# Tuning a nanobody against a Streptomyces PucR family regulator

The target is a PucR family transcriptional regulator from Streptomyces, possibly just one domain of it. The site is a mostly helical surface with adjoining loops.

Target sequence: MGTEQERDESAGTMRDVLQRALWSPPLRDADELRTMIAAVEGYVRRLGPRLADLAPRMRGERQATALVVLRHVDDVLSGPTQGSTLADRLHDLSVVARSTLTMLEHPGPLEKPRSTACTLT

Starting nanobody (VHH): QLQLVESGGGLVQPGGSLRLSCAASGFRFKLRSMAWVRQPHGKGLEYIATITPLLGEKWYSDSVKGRFTISRDNAKNTLYLQMNSLKPEDTAMYYCAKTHRRRGRPPEIEYKGQGTQVTVSS

Modelled complex:
Amino acid sequence: MGTEQERDESAGTMRDVLQRALWSPPLRDADELRTMIAAVEGYVRRLGPRLADLAPRMRGERQATALVVLRHVDDVLSGPTQGSTLADRLHDLSVVARSTLTMLEHPGPLEKPRSTACTLT
Amino acid sequence: QLQLVESGGGLVQPGGSLRLSCAASGFRFKLRSMAWVRQPHGKGLEYIATITPLLGEKWYSDSVKGRFTISRDNAKNTLYLQMNSLKPEDTAMYYCAKTHRRRGRPPEIEYKGQGTQVTVSS
């Protein structure tokens, strides 16, 4: 209960954690890995909905990429793959989290919501 | 078990085209950075193309830019290299590589396959 309310992390803090999670050498300690997995999974759960809201306003290939990232958000949040290690789990979550964060920070030109005027005339 | 198996190499005339494939297994392919590297006979490894996971951002060396295209098919766990306008200088062993990101540098190779030979000769 208390731990879920104690965290308020900025994008800079998330990026620092994700960099540590993705850099070599990998973390070796199981308790450290579990702590990092929980943190990064939290980032994915917070960032995913924000990208889902932004994606309809993105253009072209940037939008297509955002939709691919969102599918992988759903995939990794469904759980670890059978036989994967804690390090693999942390890596997979971290790739998805970083990709989502990058898309949110650099979405490219955004379109205004499409008018329905064409369908109303 | 982790495997990268390259195929599609061969002998081709200058100006010709080849398409290399790399079948990947033993890891979550869609979430890993991948690269094509090559080694001309008697020389060191050269990075020629990379592709990031998810965002699909691509990089090409100047020697192949505009002629080669890296792509991936995550449903088939397969990495591709389309090579057009081939030159004798492209003759090398070509390797598919699973890579790890480094700050402001080409990725570090974690694992590469055994390679496929490309020979461009008239």
């Amino acid at each position: 209960m208390g731990t879920e309310q104690e965290r308020d992390e900025s994008a800079g803090t998330m990026r620092d954690v994700l960099q540590r999670a993705l850099w070599s050498p990998p973390l070796r300690d199981a308790d450290e890995l579990r702590t990092m997995i929980a943190a990064v999974e939290g980032y994915v759960r917070r960032l995913g909905p924000r990208l889902a809201d932004l994606a309809p306003r993105m253009r072209g290939e940037r939008q297509a990429t955002a939709l691919v990232v969102l599918r992988h958000v759903d995939d990794v949040l469904s759980g670890p793959t059978q036989g994967s290690t804690l390090a693999d789990r942390l890596h997979d979550l971290s790739v998805v989290a970083r990709s989502t964060l990058t898309m949110l920070e650099h979405p490219g030109p955004l379109e205004k919501p499409r008018s329905t005027a064409c369908t109303l005339t | 078990q982790l495997q990268l198996v390259e195929s599609g190499g061969g002998l081709v005339q200058p100006g010709g085209s080849l398409r290399l494939s790399c079948a990947a297994s033993g890891f979550r392919f869609k979430l890993r950075s991948m690269a094509w590297v090559r080694q001309p006979h008697g020389k060191g490894l050269e990075y020629i193309a990379t592709i990031t996971p998810l965002l699909g951002e691509k990089w090409y060396s100047d020697s192949v830019k505009g002629r080669f295209t890296i792509s991936r098919d995550n449903a088939k766990n397969t990495l591709y290299l389309q090579m057009n306008s081939l030159k004798p200088e492209d003759t090398a062993m070509y390797y598919c590589a699973k890579t790890h990101r480094r700050r402001g540098r080409p990725p570090e190779i974690e694992y590469k396959g055994q390679g496929t030979q490309v020979t461009v000769s008239s």

Every structure and binding effect here comes from computation, with nothing measured. Each variant is compared with the parent, the best design so far. Numbering is sequential along each chain, not an antibody scheme, and substitutions are always in the nanobody.

## Trial 1: P53W

Pro53 rests on target Val95. What does a much larger tryptophan do here?

Result: The variant underperforms in silico. It has no reliable pose, perhaps because the indole lacks room.

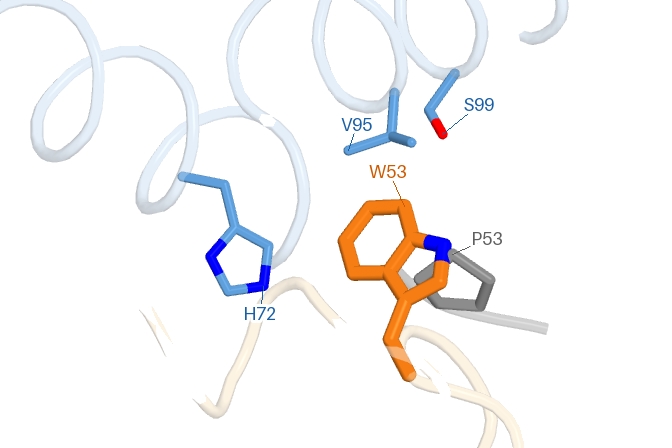
P53W near target His72, Val95 and Ser99, with the old side chain gray, the new one orange and target residues blue. Here and below, any dashes link polar atoms that lie close in one sampled model; the text counts only contacts that most of the models share.

## Trial 2: L55K/R101P/R103K

Leu55 grazes target Thr65, Arg101 sits near target Arg98, and Arg103 leans on target Trp23. How does replacing all three play out?

Result: It outperforms in silico and becomes the parent. Lys55 has no stable contact, Pro101 brushes target Leu22 and Trp23, and Lys103 skims that tryptophan. Nanobody Arg28 gains contact with target Asp75. Relief of repulsion at 101 may help, though no substitution is isolated.

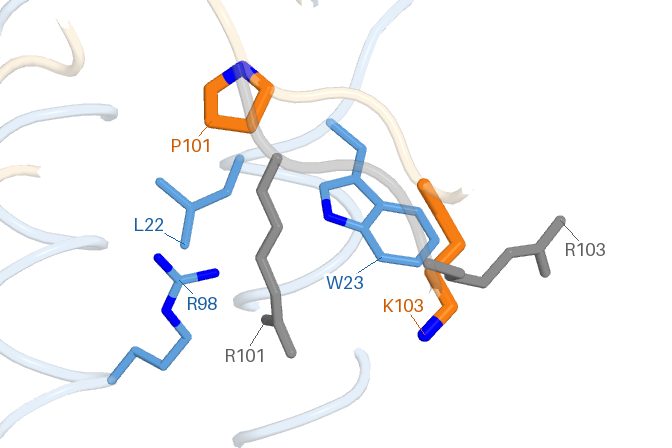
R101P and R103K beside target Leu22, Trp23 and Arg98.

## Trial 3: H100R

His100 hydrogen-bonds to the target backbone at Leu22 and Ser24 and touches that leucine. Does a longer arginine suit this loop?

Result: Arginine outperforms histidine in silico and is carried forward. It bonds to the backbone of target Ala21 and Leu22 and lies against Trp23, Ser24 and Pro26, while nanobody Pro101 gains a backbone hydrogen bond with target Ser24. Arginine's reach and multiple donors probably suit the loop's carbonyls.

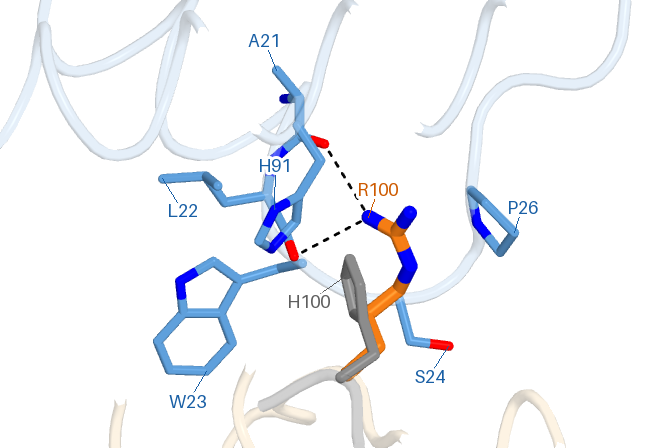
H100R with target Ala21 through Ser24 and Pro26.

## Trial 4: R28D

Arg28 forms salt bridges with target Asp75 and Asp92 and backbone hydrogen bonds with Asp75 and Gly79, but sits near target Arg89. What if its charge is reversed?

Result: The design underperforms badly in silico. Asp28 makes no lasting contact, the pose shifts, and nanobody Lys30 and Lys98 lose their salt bridges. The target's aspartates likely repel the new carboxylate.

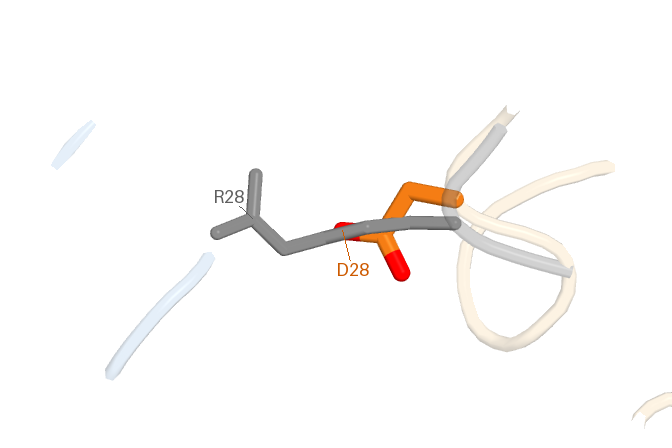
R28D, with the old binder laid onto the new pose.

## Trial 5: L31M/L54T/R100Y

Leu31 covers target Asp92, Val95 and Val96, Leu54 meets target His72 and Val95, and Arg100 holds the target's Trp23 loop. Can methionine, threonine and tyrosine take over?

Result: Together they underperform by a wide margin in silico, with no dependable pose. Nonpolar packing and loop hydrogen bonds may both suffer.

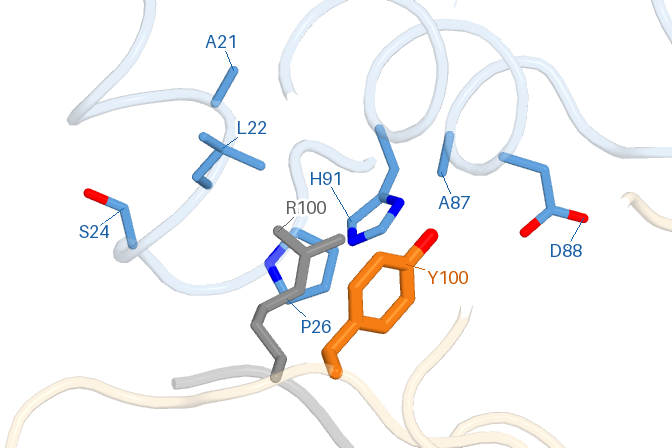
R100Y near target Ala21, Leu22, Ser24 and His91.

## Trial 6: G26N/F27Q/R28H

Gly26 and Phe27 lightly touch target Asp88, the phenylalanine also reaching Thr81, while Arg28 bridges two target aspartates. What happens when this stretch is rewritten?

Result: In silico, it underperforms heavily and its placement is uncertain. Replacing glycine and phenylalanine could reshape the loop, so histidine cannot be singled out.

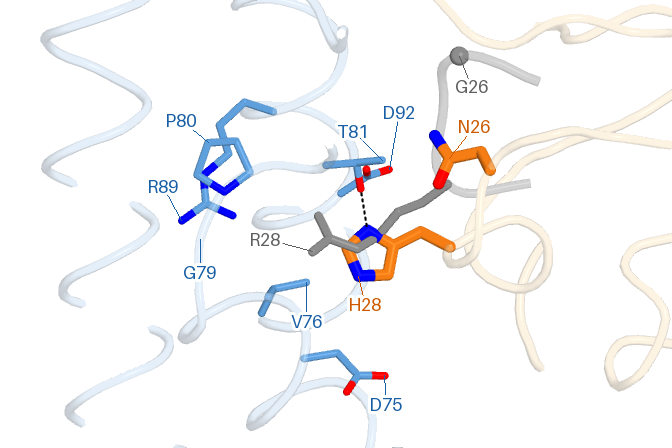
R28H and G26N with target Asp75, Thr81 and Asp92.

## Trial 7: L31F/R100T/P101R

Leu31 sits on target Val95 and Val96, while Arg100 and Pro101 line the target's Trp23 loop. How does an aromatic at 31 fare with the arginine moved one place along?

Result: This combination underperforms in silico. Phe31 reaches target His72 and Val76 but leaves Val95, and nanobody Arg28 loses its bridge to target Asp92. Thr100 only grazes target Ser24, and Arg101 keeps the backbone bond but approaches target Arg98. Lost hydrogen bonds and renewed repulsion are plausible costs.

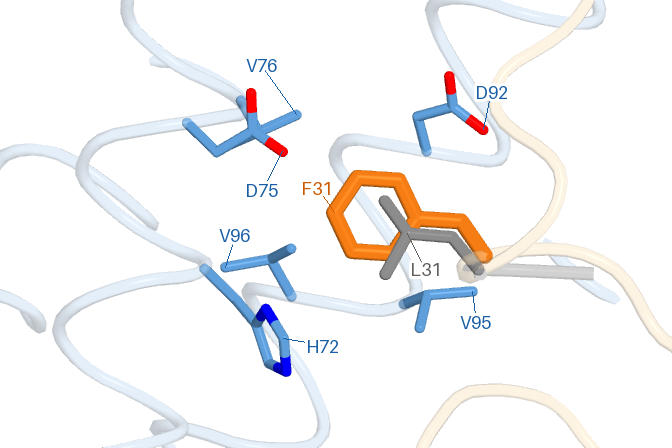
L31F among target His72, Val76, Asp92 and Val96.

## Trial 8: R32Q/K98L/P101Y

Nanobody Arg32 and Lys98 both pair with target Asp88, and Pro101 lies against target Trp23. What follows from removing both charges and adding a tyrosine?

Result: The variant greatly underperforms in silico, and no trustworthy pose emerges. Leaving target Asp88 without either partner may matter, as may tyrosine's bulk.

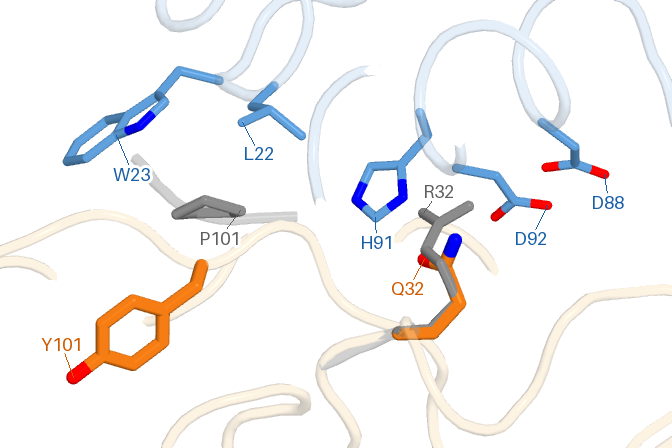
P101Y and R32Q laid onto the parent's pose, near target Trp23, Asp88 and His91.

## Trial 9: R28K/R102I

Arg28 engages target Asp75 and Asp92, and Arg102 touches target Ser24. Can lysine and isoleucine stand in?

Result: The pair underperforms sharply in silico and cannot be placed with confidence. Keeping a positive charge at 28 does not secure the interface, but which substitution is responsible is unclear.

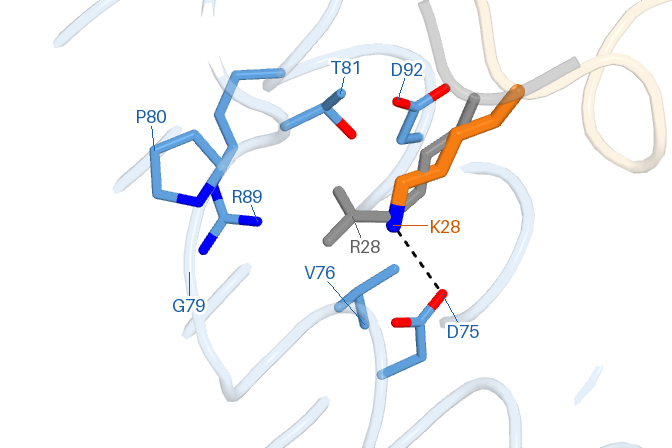
R28K with target Asp75, Gly79 and Asp92.

## Trial 10: K30M/K55L

Lys30 contacts target His72 and forms a salt bridge with Asp75, while the nanobody's Lys55 has no steady partner. What do two nonpolar side chains do?

Result: They outperform the lysines in silico, giving a new parent. Met30 packs against target Val68 and His72, and the restored Leu55 against target Ser99 and Thr102. Nanobody Leu31, Pro53 and Leu54 also gain contacts. Broader nonpolar packing seems to outweigh the salt bridges lost at nanobody positions 30 and 98.

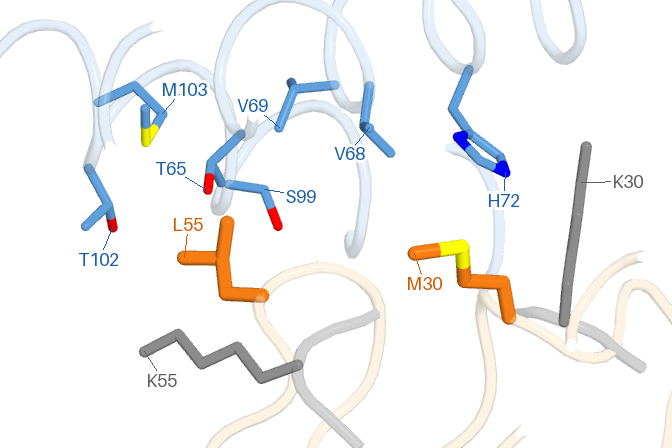
K30M and K55L with target Val68, His72, Ser99 and Thr102.

## Trial 11: P53F

In this parent, Pro53 touches target Val95. Does phenylalanine suit that nonpolar contact?

Result: Phenylalanine underperforms in silico. It touches the same valine, so contacts do not explain the drop. Proline's compact ring may help shape the loop.

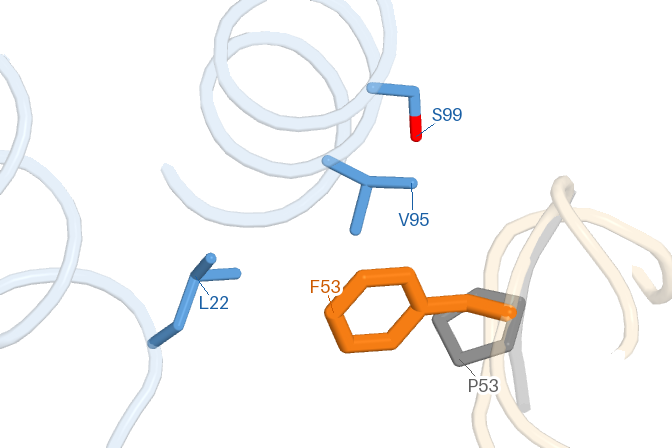
P53F near target Leu22, Val95 and Ser99.

## Trial 12: M30N/L54F/R102L

Met30 meets target Val68 and His72, Leu54 nestles among target Val69, His72, Val95, Val96 and Ser99, and Arg102 touches target Ser24. How do an amide, an aromatic and a leucine compare?

Result: In silico, they underperform by a long way. Asn30 hydrogen-bonds to target His72 but leaves Val68, which nanobody Phe54 picks up, and Leu102 adds target Pro25. Nanobody Arg100 loses target Leu22. These mixed changes do not clearly explain so large a drop.

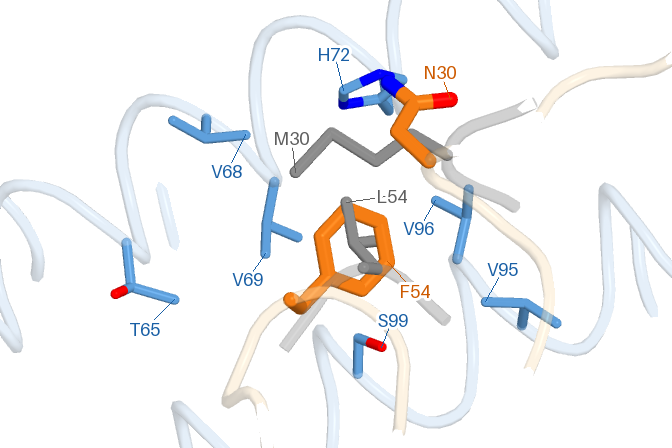
L54F and M30N with target Val68, Val69, His72 and Val95.

## Trial 13: R100Q/R102N

Arg100 bonds to the target backbone at Ala21 and Leu22, and Arg102 rests on target Ser24. Will neutral amides serve?

Result: The amides underperform severely in silico. Gln100 merely brushes target Pro26, Asn102 moves to target Trp23, and nanobody Pro101 and Glu108 lose their hydrogen bonds to target Ser24. One or both arginines probably keep the two loops aligned.

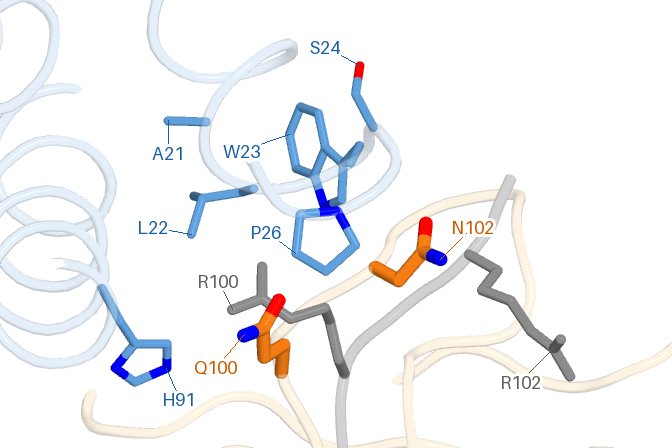
R100Q and R102N along target Ala21 through Ser24 and Pro26.

## Trial 14: L54T/R102K

Leu54 contacts target Val69, His72, Val95, Val96 and Ser99, and Arg102 touches target Ser24. What comes of pairing a small polar residue with a conservative swap?

Result: The design underperforms in silico. Lys102 keeps its contact, but Thr54 has only a hydrogen bond to target Ser99, and nanobody Leu55 loses its packing. That bond likely cannot repay the lost nonpolar burial.

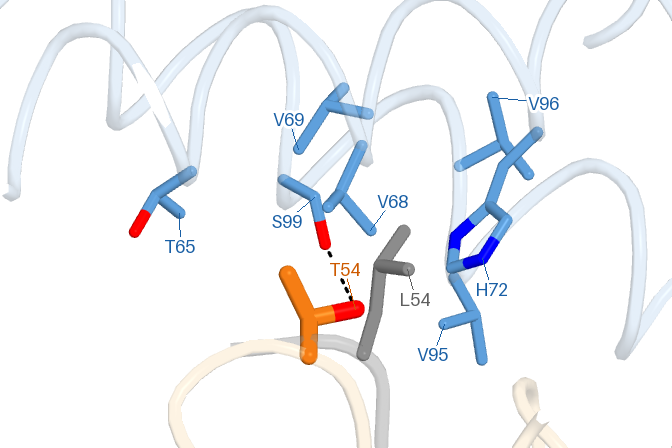
L54T among target Val69, Val95, Val96 and Ser99.

## Trial 15: P53L/R100Y

Pro53 lies on target Val95, and Arg100 spans the target's Trp23 loop. How do leucine and tyrosine fare?

Result: They underperform drastically in silico, without a credible pose. Both positions have changed in earlier unfavorable variants, so either could contribute.

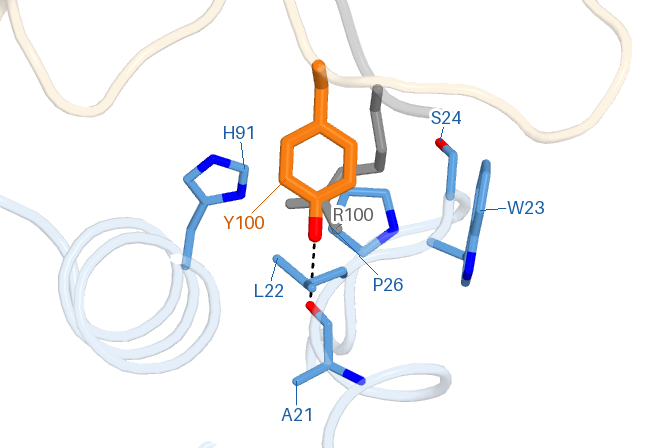
R100Y beside target Leu22, Trp23, Ser24 and Pro26.

## Trial 16: R28Y/L54Y

Arg28 pairs with target Asp92, and Leu54 sits among the target's valines. What do two tyrosines bring?

Result: This variant strongly underperforms in silico and has no well-defined pose. Bulky rings might crowd either site, and a hydroxyl may sit poorly among valines.

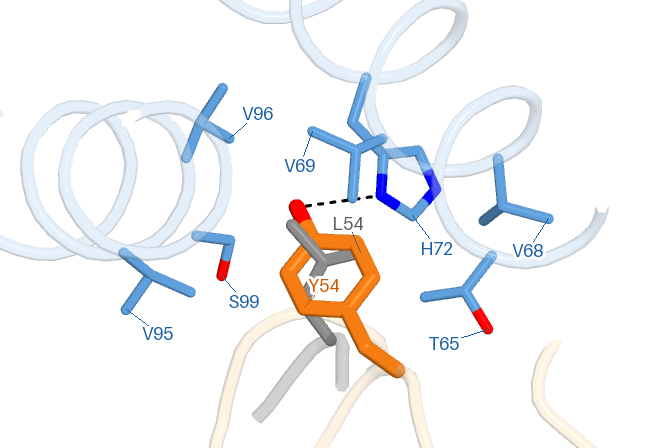
L54Y with target Val69, His72, Val95 and Val96.

## Trial 17: R28L

Besides its bridge to target Asp92, Arg28 hydrogen-bonds to target Thr81 and the backbone of Asp75 and Gly79. What if leucine replaces it?

Result: The variant roughly matches the parent in silico, and the parent stays. Leu28 only skims target Thr81 and Asp92, while nanobody Glu108 gains packing against target Ser24. The contacts do not explain the tie, though arginine's polar bonds may barely repay the cost of shedding water.

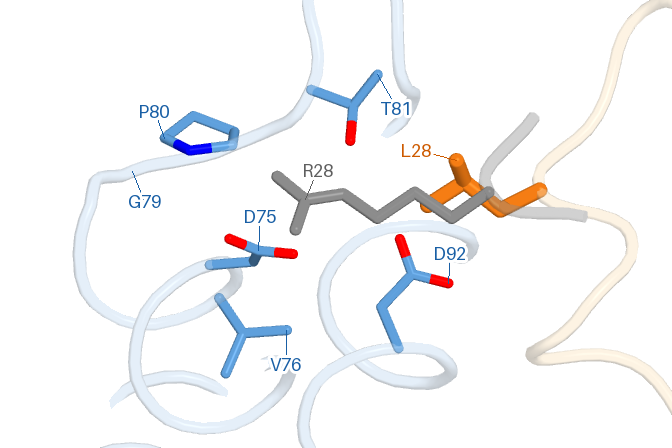
R28L near target Asp75, Thr81 and Asp92.

## The best design and its lessons

The trial 10 design is the best of the series and far outperforms the start in silico. It carries K30M/H100R/R101P/R103K, with position 55 back at leucine.

Final sequence: QLQLVESGGGLVQPGGSLRLSCAASGFRFMLRSMAWVRQPHGKGLEYIATITPLLGEKWYSDSVKGRFTISRDNAKNTLYLQMNSLKPEDTAMYYCAKTRPRKGRPPEIEYKGQGTQVTVSS

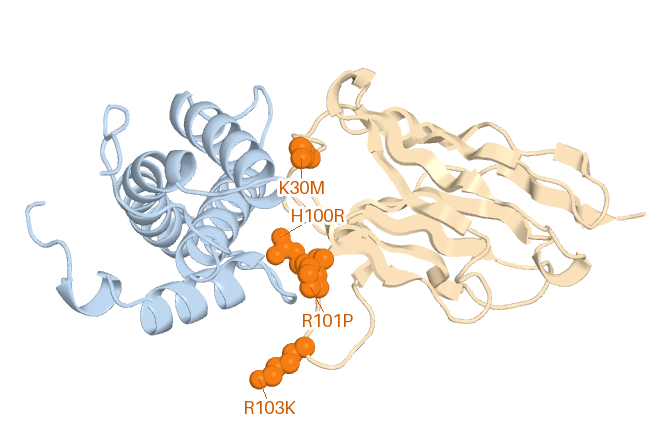
The final complex, with the target pale blue, the nanobody pale orange and side chains that differ from the start as orange spheres.

On the target's valine-rich helices, the predictions favor nonpolar, nonaromatic side chains: nanobody Met30, Leu31, Leu54 and Leu55, with a compact Pro53. At the target's Trp23 loop they favor Arg100, a long hydrogen-bond donor and the only improvement isolated by a single substitution, beside an uncharged Pro101. Nanobody Arg32 and Arg28 meet the target's aspartates, although leucine does about as well at 28.

The predictions disfavor aspartate at 28 and aromatics at 53. Less directly, combined substitutions argue against polar or aromatic residues at 54, positive charge at 101, and giving up the arginines at 32, 100 or 102.